# Reading an antibody interface with a Xanthomonas SmpA/OmlA protein

The target is a lipoprotein SmpA/OmlA domain-containing protein from Xanthomonas, possibly just one domain of it. The site spans several strands, neighbouring loops and a little helix, and mixes aromatic with acidic side chains.

Target sequence: MQTAQDFDATAWKSQRGVAFEDNTRIYMTEALKQVIHVGMRREDVIALLGPPDYTEKGEITSTDAYYLGISPYAADTQEYDIQYQDGKVVSHRTVQG

Starting antibody Fv: VH: QVQLQESGPGLVKPSETLSLTCTVSGFDVFYNFLHWVRQAPGKGLEWLGVINPIRITIYNTPFTSRLTISVDTSKNQFSLKLSSVTAADTAVYYCARALKSRFAHWGQGTLVTVSS VL: EIVLTQSPDFQSVTPKEKVTITCRASQSVGNNLHWYQQKPDQSPKLLIKHTSTLESGIPSRFSGSGSGTDFTLTINSLEAEDAATYYCQQSSNGIATFGQGTKLEIK

Antibody residues carry H: or L: for the heavy or light chain, and target residues have no prefix. Numbering is sequential along each chain. All structures and binding changes here are computed predictions, with nothing measured at the bench. Each mutant is built on and compared with the baseline, the best design so far.

## 1. H:Tyr31 to Phe

H:Tyr31, in CDR-H1, lies against Gly17, Val18 and Tyr67 and hydrogen-bonds to the Gly17 backbone. Is changing it to Phe neutral for predicted binding? No, it is beneficial, and this mutant becomes the baseline.

Phe gives up the hydrogen bond but keeps the packing and adds Phe20, while H:Asn52 gains a hydrogen bond to the Ala74 backbone. This largely nonpolar patch seems to prefer a ring without a hydroxyl.

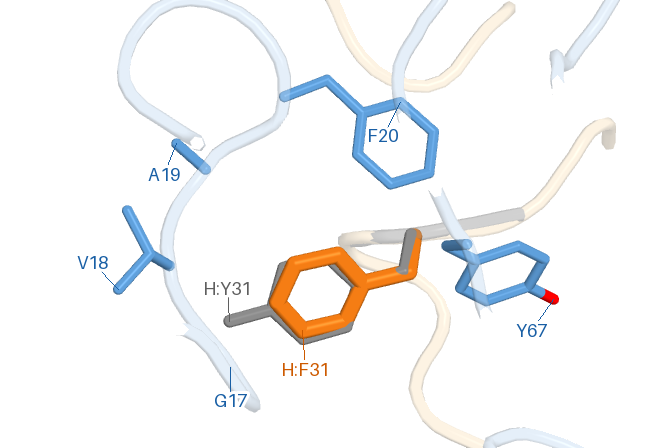
H:Tyr31 to Phe, with the old side chain in gray, the new one in orange and target residues including Gly17, Phe20 and Tyr67 in blue. The close-ups each come from a single predicted structure, whose polar contacts are dashed; the text counts only contacts that most of the models share.

## 2. H:Asn32 to Arg

Next door, H:Asn32 only grazes Tyr67. Is the Arg mutant expected to bind the target worse? Yes, far worse, so Asn stays.

The antibody can no longer be placed reliably on the target. Arg may be too long for this spot, though there are no contacts to confirm that.

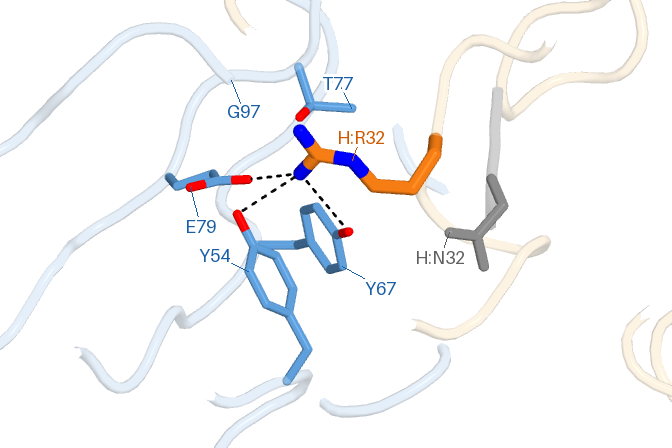
H:Asn32 to Arg, shown with Tyr54, Tyr67, Thr77 and Glu79.

## 3. H:Ser101 to Arg

H:Ser101, in CDR-H3, just reaches Asp76 and Gly97. Is the Arg mutant predicted to be worse at binding than the baseline? No, it is far better, and it is carried forward.

Arg rests against Gln96 and hydrogen-bonds to the Gly97 backbone. Elsewhere, H:Phe33 trades Ile70, Ala75 and Asp76 for Gly97, H:Pro53 meets Thr77, and H:Ile54 meets Glu21. Longer reach and a positive charge near an acidic surface probably both help.

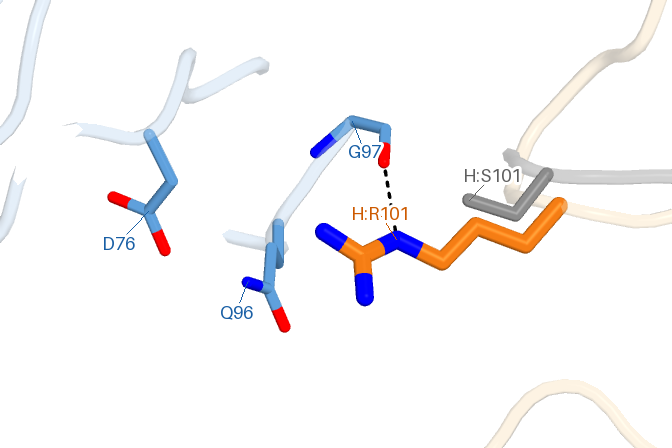
H:Ser101 to Arg, shown with Asp76, Gln96 and Gly97.

## 4. H:Phe31 to Ser

The ring of H:Phe31 touches Gly17, Val18, Phe20 and Tyr67. Is Ser a neutral replacement as far as modelled binding goes? No, it is highly detrimental, and Phe remains.

Ser holds on to Phe20 alone. H:Phe33 picks up Thr77, but H:Lys100 loses Val95. A small polar side chain apparently leaves too much of the patch uncovered.

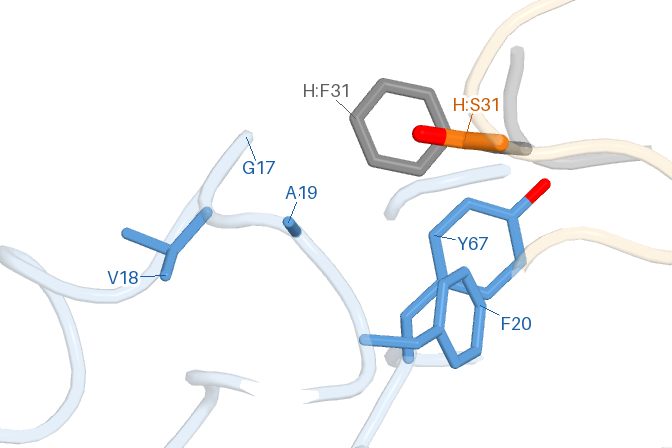
H:Phe31 to Ser, shown with Gly17, Val18, Phe20 and Tyr67.

## 5. H:Pro53 to Ser

H:Pro53, in CDR-H2, sits against Phe20 and Thr77. Should we expect the Ser mutant to bind worse? Yes, the prediction is much worse, so Pro is kept.

Ser merely brushes Phe20, H:Phe31 loses Phe20 and Tyr67, and the L:Gly57 backbone loses a hydrogen bond to Glu59. New contacts, from H:Phe33 to Phe20 and Thr77 and from H:Arg101 to Asp76, do not compensate. Proline likely supplies both nonpolar surface and a stiff loop.

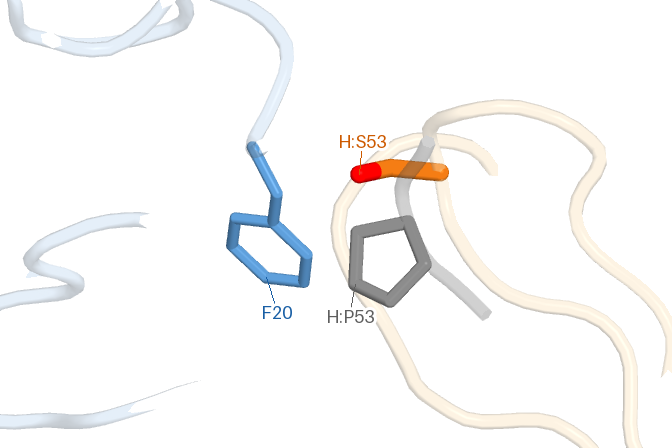
H:Pro53 to Ser beside Phe20, with the old binder laid onto the new pose.

## 6. H:Leu99 to Arg

H:Leu99, in CDR-H3, leans on Tyr54 and Glu56. Is the Arg mutant a worse predicted binder than the baseline? Yes, by a wide margin, and it is dropped.

No dependable pose emerges. Although Glu56 offers an opposite charge, the position may need leucine's compact, nonpolar shape.

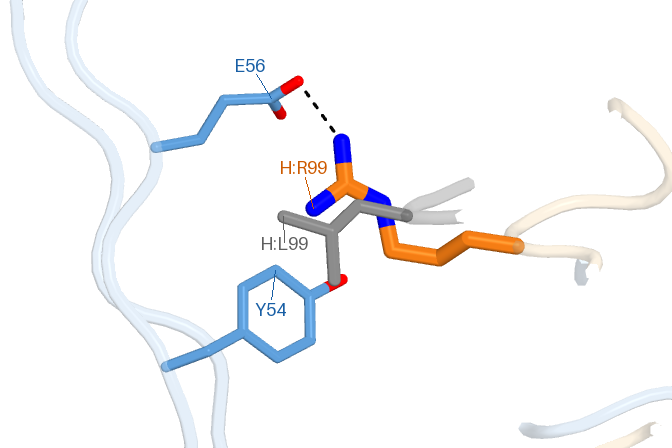
H:Leu99 to Arg, shown with Tyr54 and Glu56.

## 7. H:Phe33 to Leu

H:Phe33, in CDR-H1, now rests on Gly97. Is a mutation to Leu neutral for computed binding? No, it is very harmful, and the baseline stands.

Leu scarcely reaches Gly97. A flat ring plausibly covers the exposed backbone of a glycine better than a shorter, branched side chain can.

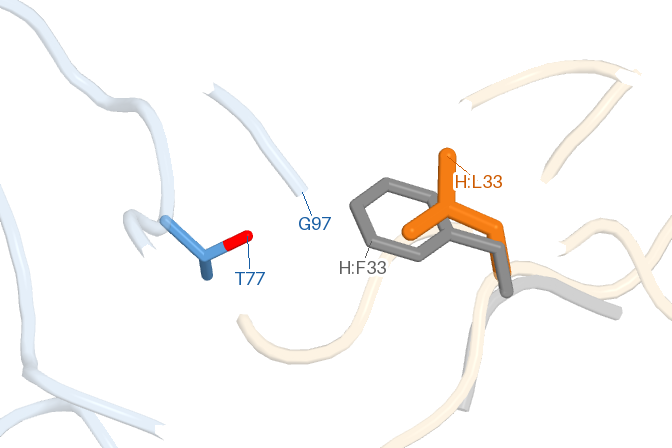
H:Phe33 to Leu, shown with Thr77 and Gly97.

## 8. H:Phe33 to Tyr and H:Arg101 to Lys

H:Phe33 touches Gly97, while H:Arg101 bonds to that residue's backbone and lies against Gln96. With Tyr and Lys in their places, is the mutant predicted to bind worse? No, better, and both mutations enter the baseline.

H:Tyr33 keeps the Gly97 contact and adds hydrogen bonds to Asp76 and to the side chain and backbone of Thr77. H:Lys101 gives up Gln96, retains the Gly97 bond and forms a salt bridge with Asp76. This polar network probably explains the gain, but neither mutation can be credited alone.

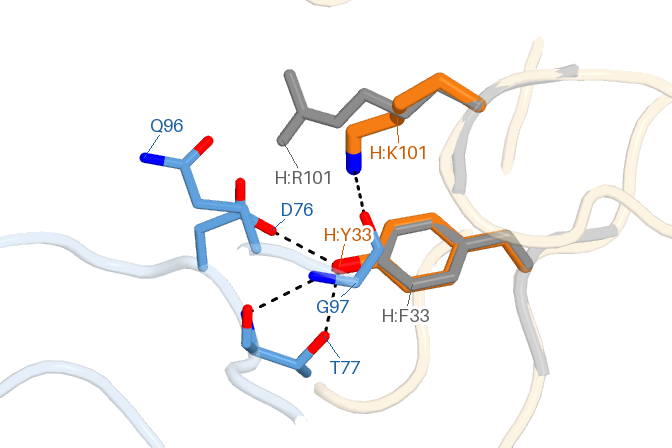
H:Phe33 to Tyr and H:Arg101 to Lys, shown with Asp76, Thr77, Gln96 and Gly97.

## 9. H:Phe31 to Thr

H:Phe31 still covers Gly17, Val18, Phe20 and Tyr67. Is the Thr mutant modelled as a worse binder than the baseline? Yes, it is worse, so Phe stays.

Thr keeps Phe20 and Tyr67 but misses Gly17 and Val18. A salt bridge appears between H:Arg55 and Glu21, yet it seems not to make up for the lost coverage.

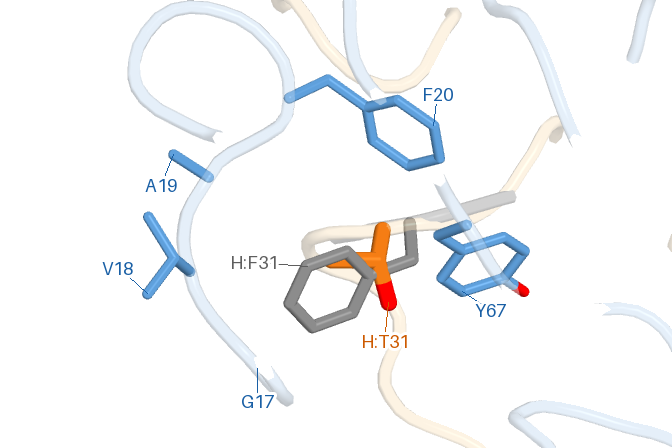
H:Phe31 to Thr, shown with Gly17, Val18, Phe20 and Tyr67.

## 10. H:Ile54 to Trp and H:Lys100 to Tyr

H:Ile54, in CDR-H2, contacts Glu21, Ile70 and Ala75. H:Lys100, in CDR-H3, forms salt bridges with Glu56, Glu79 and Asp81, hydrogen-bonds to Tyr54 and touches Val95. Is replacing them with Trp and Tyr neutral for predicted binding? No, it is strongly detrimental, and neither is kept.

The model finds no convincing arrangement of the complex. Removing the positive charge from an acidic cluster is a likely cause, though the bulk of Trp could also matter.

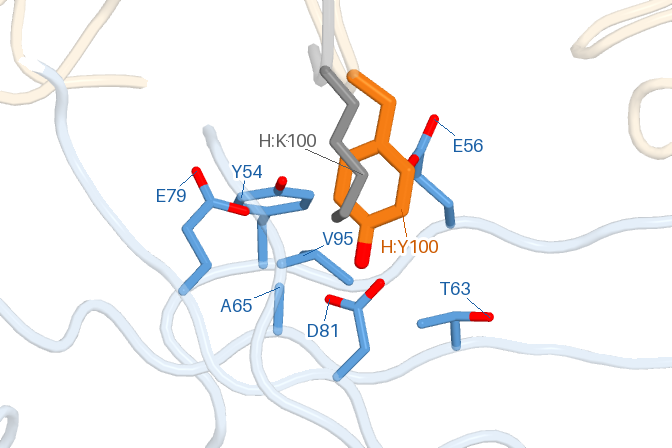
H:Lys100 to Tyr among Tyr54, Glu56, Glu79 and Asp81, with the mutant laid onto the baseline's pose.

## 11. H:Leu99 to His and H:Lys101 to Tyr

H:Leu99 lies against Tyr54 and Glu56, and H:Lys101 links Asp76 with Gly97. Is the mutant carrying His and Tyr expected to bind worse? Yes, far worse, leaving the baseline unchanged.

Its pose is too uncertain to read. His brings polarity to a packing position and Tyr cannot form the salt bridge, so either or both may be responsible.

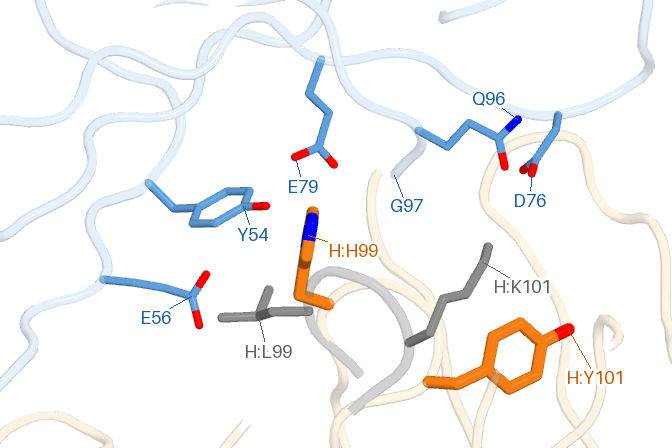
H:Leu99 to His and H:Lys101 to Tyr, laid onto the baseline's pose near Tyr54, Glu56, Asp76 and Gly97.

## 12. L:Glu55 to Leu

L:Glu55, in CDR-L2, sits close to the like charge of Glu56. Is the Leu mutant worse than the baseline in predicted binding? No, it is about equivalent, and it is not adopted.

Leu removes the charge, and both it and L:Lys49 settle against Glu56. However, H:Leu99 loses its contact with Glu56 and H:Lys100 its salt bridge there. The gains and losses may cancel.

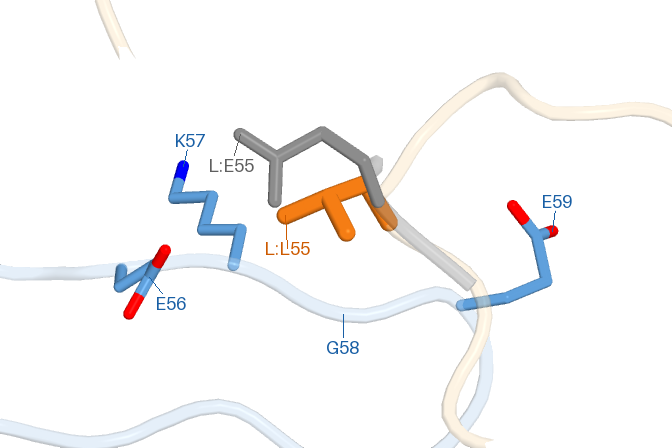
L:Glu55 to Leu, shown with Glu56, Lys57, Gly58 and Glu59.

## 13. H:Ile56 to Gln and L:Glu55 to Gln

H:Ile56, in CDR-H2, skims Ala75, and L:Glu55 remains near Glu56. Is changing both to Gln neutral as far as computed binding goes? Yes, roughly neutral, so the baseline holds.

H:Gln56 still only skims Ala75, and L:Gln55 lightly touches Glu59. Both positions appear peripheral, and the neighbouring negative charges seem to cost little.

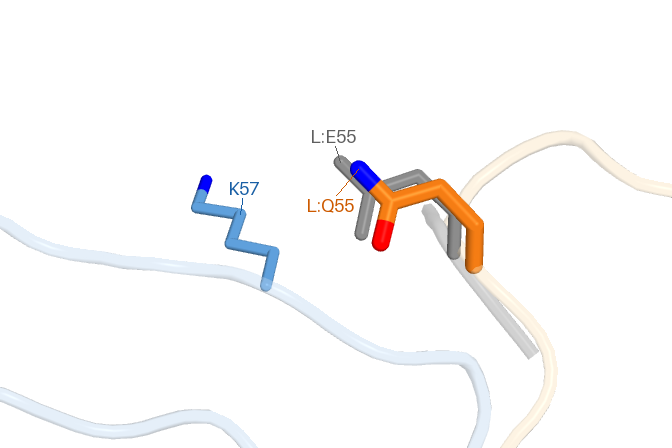
L:Glu55 to Gln, shown with Lys57.

## 14. H:Phe31 to Leu and H:Ile54 to Gln

H:Phe31 spans Gly17, Val18, Phe20 and Tyr67, while H:Ile54 meets Glu21, Ile70 and Ala75. Is the mutant with Leu and Gln predicted to bind worse? Yes, much worse, and it is set aside.

Leu loses Val18, and Gln retains only Ile70. H:Asn32 gains a hydrogen bond to Tyr67, but H:Lys100 parts from Val95. Thinner packing probably hurts, although the two mutations' shares cannot be separated.

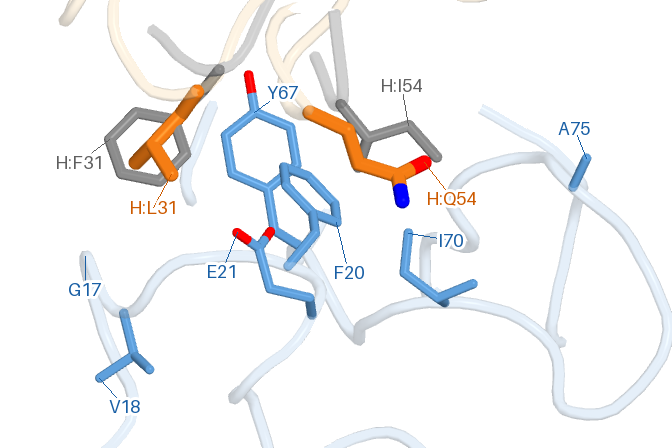
H:Phe31 to Leu and H:Ile54 to Gln, shown with Val18, Phe20, Glu21, Tyr67, Ile70 and Ala75.

## 15. H:Lys101 to Asp

H:Lys101 pairs with Asp76 and bonds to the Gly97 backbone. Is the Asp mutant a worse binder than the baseline in the model? Yes, far worse, so Lys remains.

Asp makes no lasting contact with the target. It is probably too short to reach Gly97, and Asp76 should repel it.

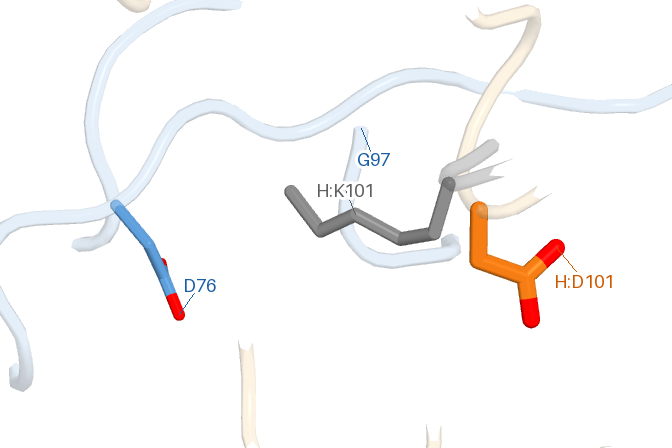
H:Lys101 to Asp, shown with Asp76 and Gly97.

## 16. H:Phe30 to Arg and H:Leu99 to Asp

H:Phe30, in CDR-H1, rests on Ala19, and H:Leu99 on Tyr54 and Glu56. Are Arg and Asp neutral replacements for predicted binding? No, together they are severely detrimental and are discarded.

There is no trustworthy pose to inspect. Asp would put a negative charge beside Glu56, but losing the H:Phe30 ring may contribute too.

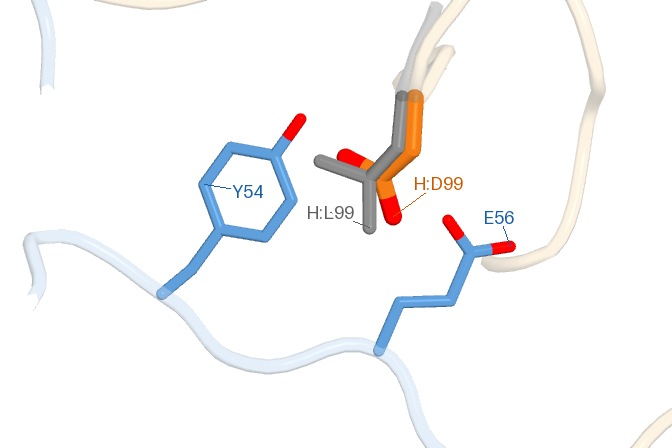
H:Leu99 to Asp, shown with Tyr54 and Glu56.

## 17. H:Tyr33 to Trp and H:Lys101 to Leu

H:Tyr33 and H:Lys101 both engage Asp76 and Gly97, and the tyrosine also bonds to Thr77. Is the mutant with Trp and Leu expected to bind worse? Yes, far worse, and the baseline is retained.

The antibody's placement becomes uncertain. Trp lacks the hydroxyl and Leu the charge, so together they presumably dismantle the network around Asp76.

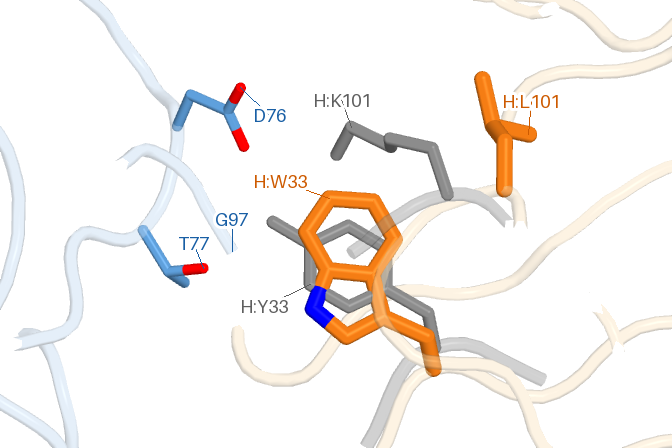
H:Tyr33 to Trp and H:Lys101 to Leu, laid onto the baseline's pose near Asp76, Thr77 and Gly97.

## The best design and what the predictions favor

Mutant 8 ranks highest, differing from the start by H:Tyr31 to Phe, H:Phe33 to Tyr and H:Ser101 to Lys. Its predicted binding is far better than the start's, and its interface is modelled with confidence.

Final sequence: VH: QVQLQESGPGLVKPSETLSLTCTVSGFDVFFNYLHWVRQAPGKGLEWLGVINPIRITIYNTPFTSRLTISVDTSKNQFSLKLSSVTAADTAVYYCARALKKRFAHWGQGTLVTVSS VL: EIVLTQSPDFQSVTPKEKVTITCRASQSVGNNLHWYQQKPDQSPKLLIKHTSTLESGIPSRFSGSGSGTDFTLTINSLEAEDAATYYCQQSSNGIATFGQGTKLEIK

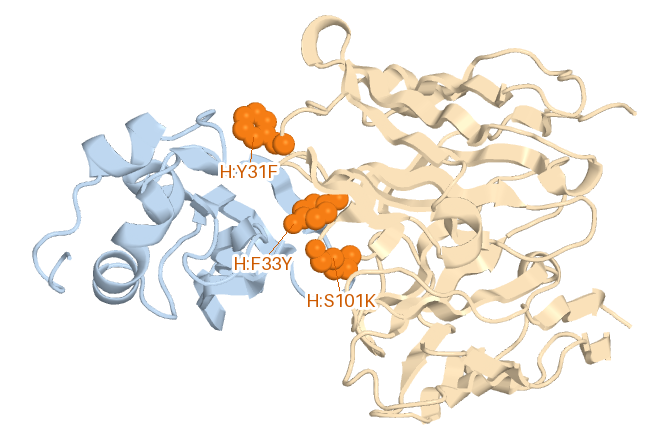
The whole final complex, with the target in pale blue, the binder in pale orange and side chains that differ from the start as orange spheres.

The predictions favor an interface carried by the heavy chain. Around Phe20 and Tyr67, they prefer the nonpolar rings of H:Phe31 and H:Pro53, flanked by H:Phe30 and H:Ile54, neither of which is tested alone. Near Asp76 and Gly97, they favor an aromatic ring at H:33 and a long, positive side chain at H:101, with Tyr and Lys the best pair tried. On the strands, H:Leu99 covers Tyr54, while H:Lys100 meets Glu56, Glu79 and Asp81 and likely needs its charge.

They disfavor small polar residues at H:31 or H:53, Leu at H:33, a negative charge at H:101, and Arg at H:32 or H:99, so positive charge suits this acidic site only in particular places. The mutations tried at L:55 and H:56 make little predicted difference.